A tryptophan, flanked by prolines and hydrophobic strands, marked the binding site on the JmjC domain of JMJD7, a bifunctional peptidase and (3S)-lysyl hydroxylase from Drosophila melanogaster. A 67-residue minibinder lay across this surface. All structures here were modeled, and every binding outcome was predicted from them rather than measured.

Target sequence: IQKQNSNLSVDLPELAADLRVSDLDFAQQSFNKPPDAVNFWLGDERAVTSMHKDPYENVYCVISGHKDFVLIPPHQLSCVPRGIYPTGVYKTSDSGQFYIEPLRDEEGSDQFTEWVSVDPLSPDLAKYPEYARAKPLKVRVHAGDILYLPNYWFHHVSQSHKCIAVNFWYDLDYDSRYCYYRMLEQM

Starting binder: DDDDDYVYDIEFTIPDDDDDDDDDITVYIRIYDYGDDIEIIIILQLPGGGNIIIVMSYTEEELRRLR

The two are predicted to dock like this:
Amino acid sequence: IQKQNSNLSVDLPELAADLRVSDLDFAQQSFNKPPDAVNFWLGDERAVTSMHKDPYENVYCVISGHKDFVLIPPHQLSCVPRGIYPTGVYKTSDSGQFYIEPLRDEEGSDQFTEWVSVDPLSPDLAKYPEYARAKPLKVRVHAGDILYLPNYWFHHVSQSHKCIAVNFWYDLDYDSRYCYYRMLEQM
Amino acid sequence: DDDDDYVYDIEFTIPDDDDDDDDDITVYIRIYDYGDDIEIIIILQLPGGGNIIIVMSYTEEELRRLR
Repeated sequence: IQKQNSNLSVDLPELAADLRVSDLDFAQQSFNKPPDAVNFWLGDERAVTSMHKDPYENVYCVISGHKDFVLIPPHQLSCVPRGIYPTGVYKTSDSGQFYIEPLRDEEGSDQFTEWVSVDPLSPDLAKYPEYARAKPLKVRVHAGDILYLPNYWFHHVSQSHKCIAVNFWYDLDYDSRYCYYRMLEQM
Repeated sequence: DDDDDYVYDIEFTIPDDDDDDDDDITVYIRIYDYGDDIEIIIILQLPGGGNIIIVMSYTEEELRRLR
């Protein structure tokens, strides 16, 4: 089981207590609202989330193990080759990270979703020479760490053995720069 | 040379709570300067353990808008 929407506090009270200390305080001060979604992840090295972006502010909390992120800022969009995939291929052993495909965009089975077609861990620059201009950031998030991933940042996620993590999505329609400024004030 | 863009590391400590030395937060900032783009990683090392990692990036256009 790699994903549960909401109810972390019901299933894993010890982890919820740890998360409240570190991530609820940070997120509450920054966004001043509850998260729009809470997703739970449990997996191992075989669970790799292919590179994609989400329209949500994202706070990743790693509870056990570690996650390895390859991040590309959204303004480097032209350097990131993307393919179009039918929505129905999505669910079998998909991302394991979170679940925001335009799948429910009309329930149309012929709907297509956009995914990054280059493998950022082993990029085929002969096939995708535009990726050579990308400037990926590589970040390892250890147990006890929190990653704030701004909306629309491309991310590819791999992980260690028996990794446990939770991420929080925030749907902000306004001034994310204001929220960022508020975080700097807490320093 | 071009692949060896500039990297800057900054470290400092912020007192958290006025009364408690043990609650200091250590801030690590790494800046990757690619000329047209800047990528920044900020790590806040909390006194209880664990880090908060924040990623930011600025383009030439965004920097111009700040003027």

The binder's fourth strand paired with the target's backbone at Ile146 and Tyr148. Each mutant was built on the template, meaning the best design so far.

## Mutant 1: E39Y, I42L, S57H

In the binder's third strand, Glu39 touched target Pro73, Gln76, Lys135 and Leu137, while Ile42 had no stable partner. In the fourth, Ser57 met target Pro73 and Trp153 and hydrogen-bonded to His75. Predicted binding was essentially unchanged, and the template stayed.

Tyr39 added a hydrogen bond to the target's Lys135 backbone and Leu42 reached Tyr180, but His57 lost serine's hydrogen bond. Gains and losses may have canceled.

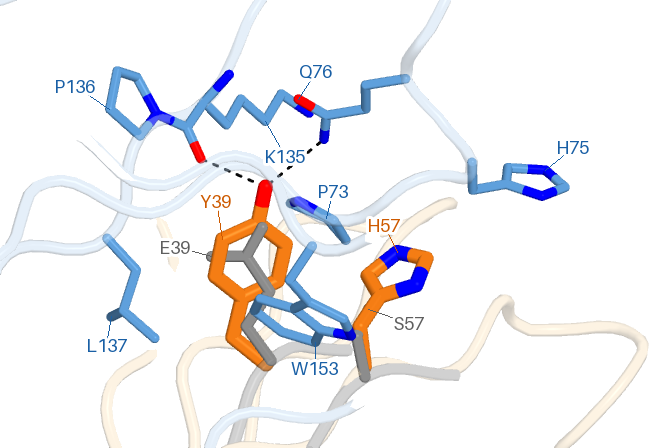
E39Y and S57H near target Pro73, His75 and Lys135, with old side chains gray, new ones orange and target residues blue. Throughout, dashed lines are the polar contacts of just the one model drawn; some don't hold up in repeat predictions, and the text doesn't count them.

## Mutant 2: E39M, I53M, Y58K

Besides Glu39, this mutant replaced Ile53, which rested against target Val139 and Leu147 within the strand pairing, and Tyr58, which grazed His75 and Tyr180. Predicted affinity fell sharply.

No reliable binding arrangement emerged. Losing a branched, strand-favoring isoleucine may have undermined the pairing, but no single substitution could be blamed.

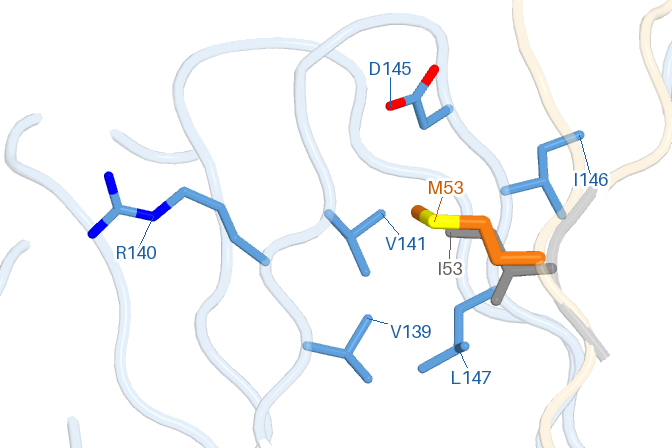
I53M beside target Val139, Ile146 and Leu147.

## Mutant 3: D5Y, V55L

The binder's loop residue Asp5 brushed target Lys135, while fourth-strand Val55 nestled among Leu71, Pro150 and Trp153. Predicted affinity was probably lower.

Tyr5 found no lasting partner, Leu55 traded target Pro150 for Leu147, and contacts with Tyr148, Tyr180 and Met187 disappeared elsewhere. The longer leucine may have fitted this hollow poorly, though it was never tested alone.

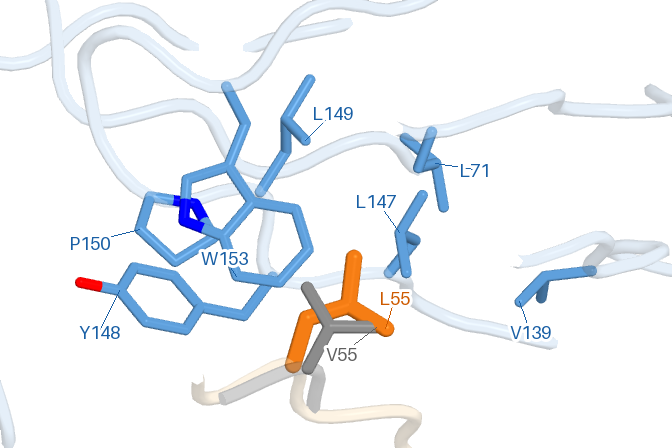
V55L among target Leu71, Leu147, Pro150 and Trp153.

## Mutant 4: I41L, Y58F

Third-strand Ile41 leaned on target Leu137, and binder Tyr58 lay at the interface's edge. The pair was computed to be neutral.

Leu41 only skimmed target Val139, and Phe58 stayed near His75. Other contacts came and went, suggesting that these conservative substitutions merely redistributed packing.

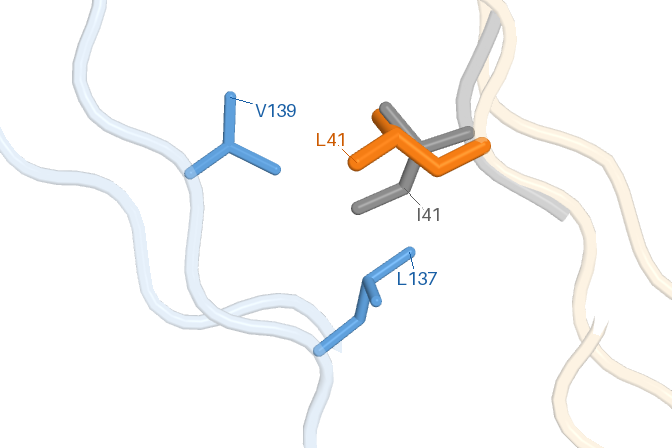
I41L beside target Leu137 and Val139.

## Mutant 5: E39Y, M56F

The substitution at Glu39, beside target Lys135, returned with one at fourth-strand Met56, which lay against target Tyr180. Predicted binding was reduced.

Tyr39 made its extra hydrogen bond again, and Phe56 touched target Arg177 as well as Tyr180. Those gains did not explain the decline, although a rigid ring at 56 may have been awkward to accommodate.

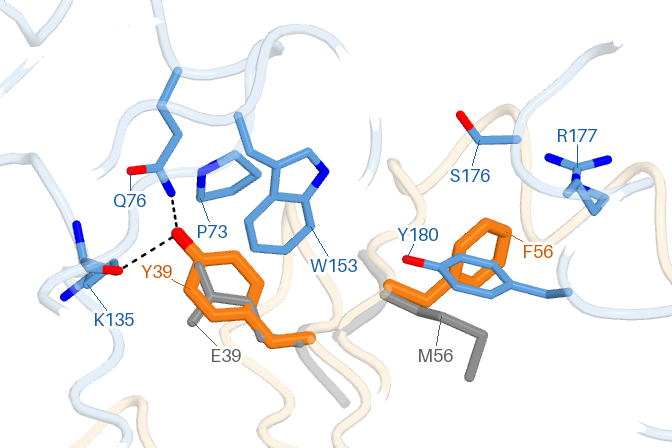
E39Y and M56F with target Lys135, Arg177 and Tyr180.

## Mutant 6: D1S, E39T, M56A

The binder's terminal Asp1 had no regular contact, whereas Glu39 reached the target's Pro73 patch and Met56 its Tyr180. Together the substitutions were expected to help slightly, and this became the template.

Ser1 remained free, while Thr39 and Ala56 only brushed the surface around target Trp153. Shorter side chains perhaps let the sheet settle more comfortably, but their effects were not separated.

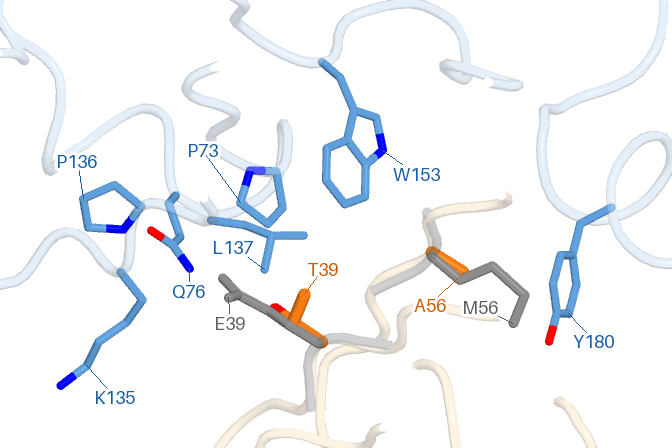
E39T and M56A near target Pro73, Trp153 and Tyr180.

## Mutant 7: D37S

Asp37, in the binder's third strand, sat against target His75. Predicted affinity rose with serine, which was carried forward.

Ser37 made only glancing contact with the histidine, and the binder shifted position. A small neutral group may have cost less to shield from water than a carboxylate.

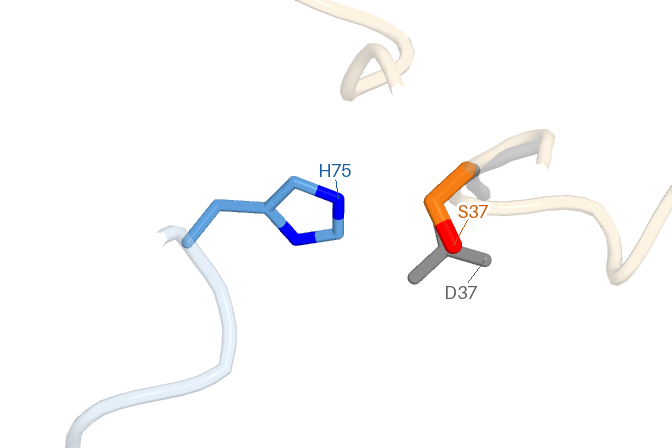
D37S beside target His75, with the old binder overlaid on the new pose.

## Mutant 8: F12Y, D17K, L66M

Phe12 in the binder's first strand, Asp17 in a loop and Leu66 in the helix all lacked persistent target contacts. The combination was computed to be slightly favorable and became the template.

The binder moved again, yet none of the new residues gained a stable partner, leaving the improvement unexplained.

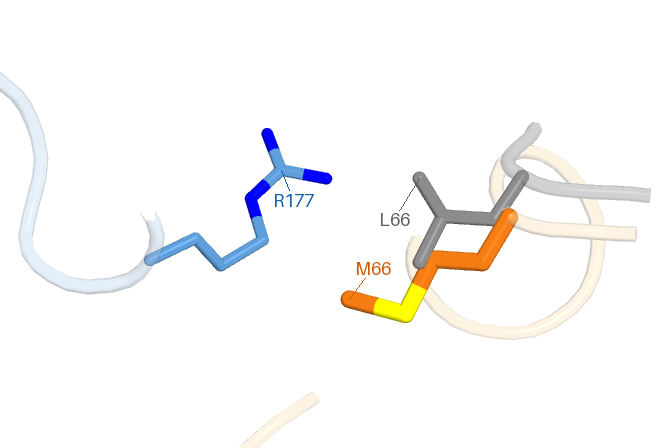
L66M near target Arg177, with the old binder overlaid on the new pose.

## Mutant 9: Y34E, I54M, M66Q

Binder loop residue Tyr34 touched target Lys135, fourth-strand Ile54 touched Tyr148, and Met66 was unengaged. These substitutions were expected to hurt and were dropped.

Glu34 still met target Lys135, Met54 extended to Tyr180 and Met183, and Gln66 reached Arg177. However, binder Val55 lost target Leu149 and Pro150, so the added reach may have come at the expense of central packing.

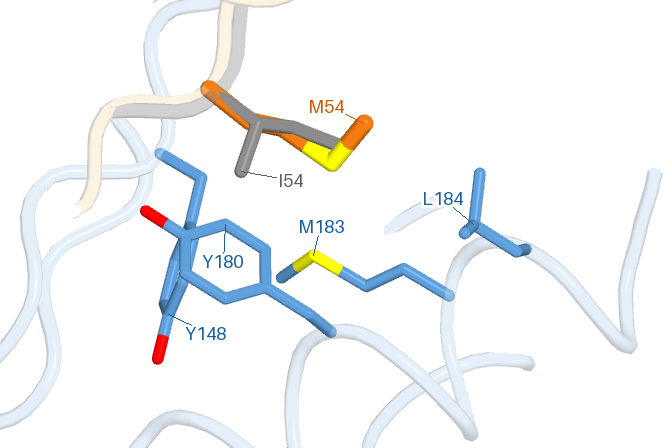
I54M among target Tyr148, Tyr180 and Met183.

## Mutant 10: Y12F, I41L, I42T

Of these binder positions, only Ile41 consistently met the target, at Leu137. Predicted affinity held about level, leaving the template in place.

Thr42 hydrogen-bonded to target Tyr180, while Leu41 again gave up Leu137. A new hydrogen bond often just replaces one with water, which could explain the lack of benefit.

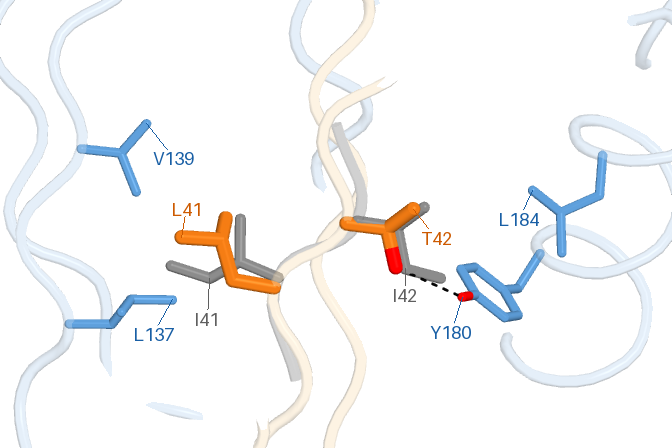
I42T and I41L near target Leu137, Val139 and Tyr180.

## Mutant 11: L44Y, I54L, V55I

Third-strand Leu44 had no firm contact in this template. Binder Ile54 lay on target Tyr148, and Val55 sat among Leu71, Leu137, Leu149, Pro150 and Trp153. Predicted binding hardly changed, and nothing was kept.

The binder repositioned, bringing Tyr44 to target Arg20 and Leu54 to Asp23, while Ile55 lost Leu71. New peripheral contacts may have offset poorer central ones.

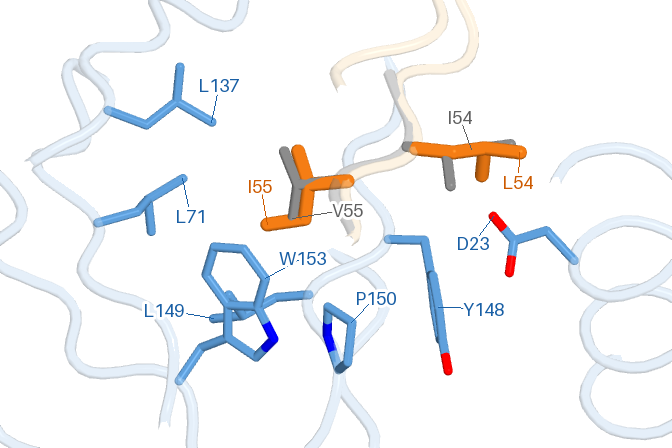
V55I and I54L near target Asp23, Tyr148 and Trp153, with the old binder overlaid on the new pose.

## Mutant 12: I25T, A56Q

Second-strand Ile25 had no settled partner, and binder Ala56 grazed target Trp153. The substitutions were expected to make little difference and were not retained.

Thr25 met target Met187 and Gln56 hydrogen-bonded to Ser176, while binder Ile41 lost Leu137. Position 56 apparently tolerated a long, flexible polar side chain, so size alone was not decisive there.

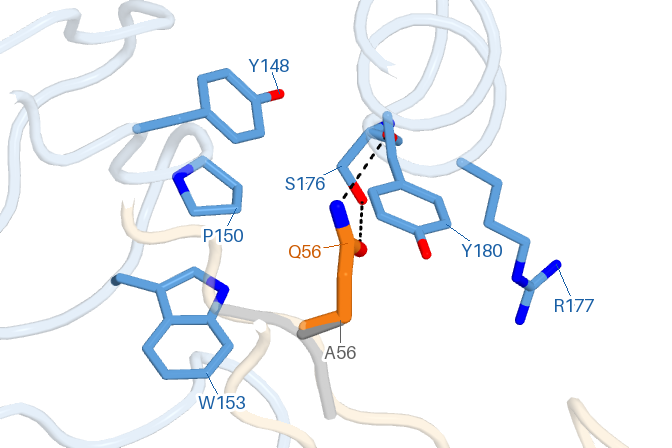
A56Q near target Trp153, Ser176 and Tyr180.

## Mutant 13: Y34W, Y58E, T59S

Binder Tyr34 rested on target Lys135, while fourth-strand Thr59 and, faintly, Tyr58 touched target His75. Predicted affinity was lower than the template's.

The replacements kept those partners, but binder Ile41 and Val55 both lost target Leu137. As in mutant 9, disturbed packing around Val55 was a plausible cause.

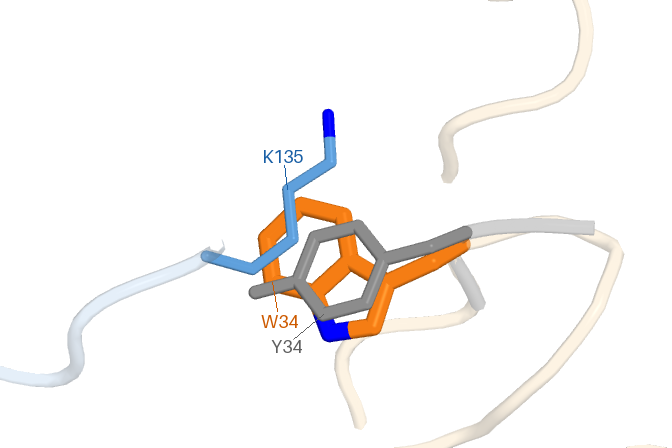
Y34W beside target Lys135.

## Mutant 14: S57A

Binder Ser57 lay against target Pro73 and Trp153 and hydrogen-bonded to His75. Removing its hydroxyl left predicted binding about unchanged, so the template stood.

Ala57 preserved both packing contacts, suggesting that the hydrogen bond contributed little overall.

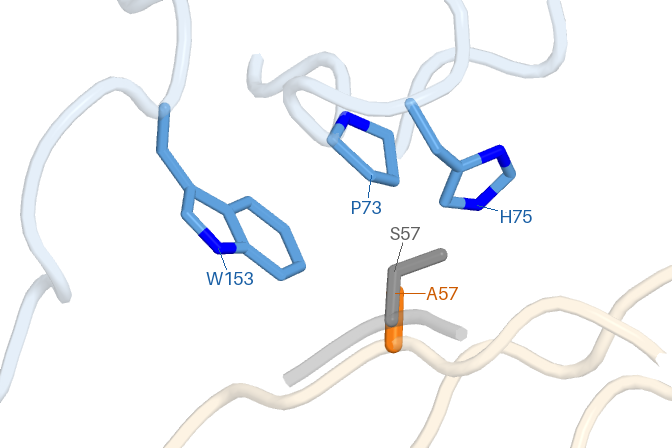
S57A among target Pro73, His75 and Trp153.

## Mutant 15: I29E, S57A

The same substitution beside target Trp153 was paired with one at second-strand Ile29, which had no sustained target contact. Predicted binding improved, and both entered the template.

Glu29 found no partner either, but binder Lys17 gained target Gln186, and Ile41 switched from Leu137 to Val139. Since S57A alone was neutral, I29E appeared responsible, at least alongside alanine, perhaps by indirectly adjusting how the binder sat.

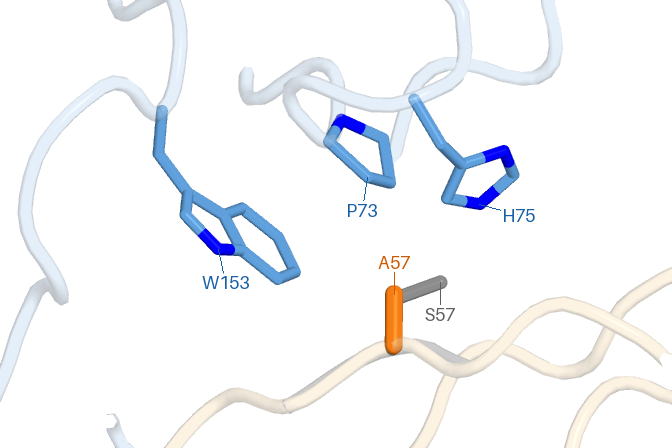
S57A with target Pro73, His75 and Trp153.

## Mutant 16: K17D

The binder's Lys17 now touched target Gln186 and Met187, sharing a backbone hydrogen bond with the latter. Restoring aspartate was computed to be roughly neutral, and lysine stayed.

Asp17 lost these contacts, while others formed elsewhere with target Val141 and Tyr180, possibly compensating.

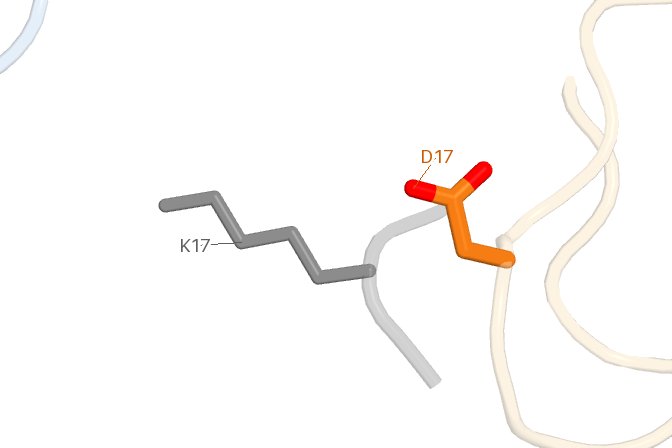
K17D, with the old binder overlaid on the new pose and no target residue close enough to draw.

## Mutant 17: K17D, T59S

Here the replacement of Lys17, next to target Met187, accompanied that of Thr59, which lay on target His75. Predicted affinity fell slightly.

Asp17 scarcely reached Met187, Ser59 kept His75, and binder Asn51 lost packing against target Asp145. Because K17D alone was neutral, threonine's methyl group or its preference for strands may have mattered, consistent with mutant 13.

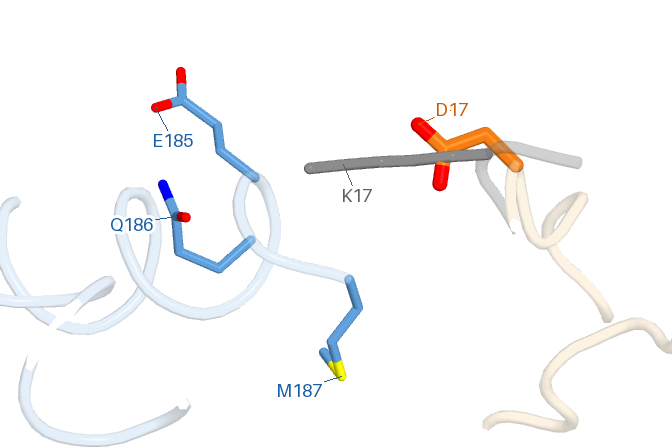
K17D near target Glu185, Gln186 and Met187.

## What the predictions favored

Mutant 15 was the best overall, carrying D1S, F12Y, D17K, I29E, D37S, E39T, M56A, S57A and L66M. Its predicted affinity was far higher than the starting binder's, with moderate confidence in the modeled interface.

Final binder: SDDDDYVYDIEYTIPDKDDDDDDDITVYERIYDYGDSITIIIILQLPGGGNIIIVAAYTEEELRRMR

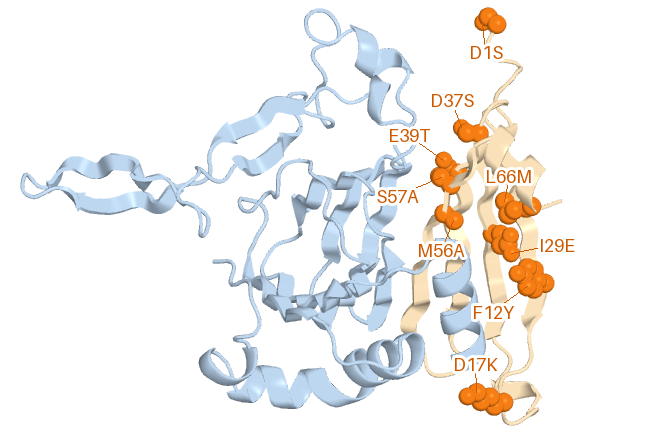
The final complex, with the target pale blue, the binder pale orange and side chains that differ from the start as orange spheres.

The predictions favored a strand paired to the target's backbone through binder Asn51 and Ile53, bearing branched hydrophobic side chains. Ile52 covered target Phe26 and Met187, Ile53 covered Val139 and Leu147, Ile54 met Tyr148 and Tyr180, and Val55 filled the hollow beside Trp153.

Around that core, they favored serine at binder position 37 and threonine at 59, both near target His75, and retained Tyr34 against Lys135. Compact neutral residues suited positions 39, 56 and 57, although some larger ones were tolerated. Glutamate at 29 seemed to help indirectly.

The substitutions to avoid, with the caveat that each came in combination, were methionine at 53 or 54, phenylalanine at 56, glutamate or tryptophan at 34, a charge at 58 and probably leucine at 55. Extra contacts alone were a poor guide to predicted affinity, and every improvement left binder residues 51 to 55 intact.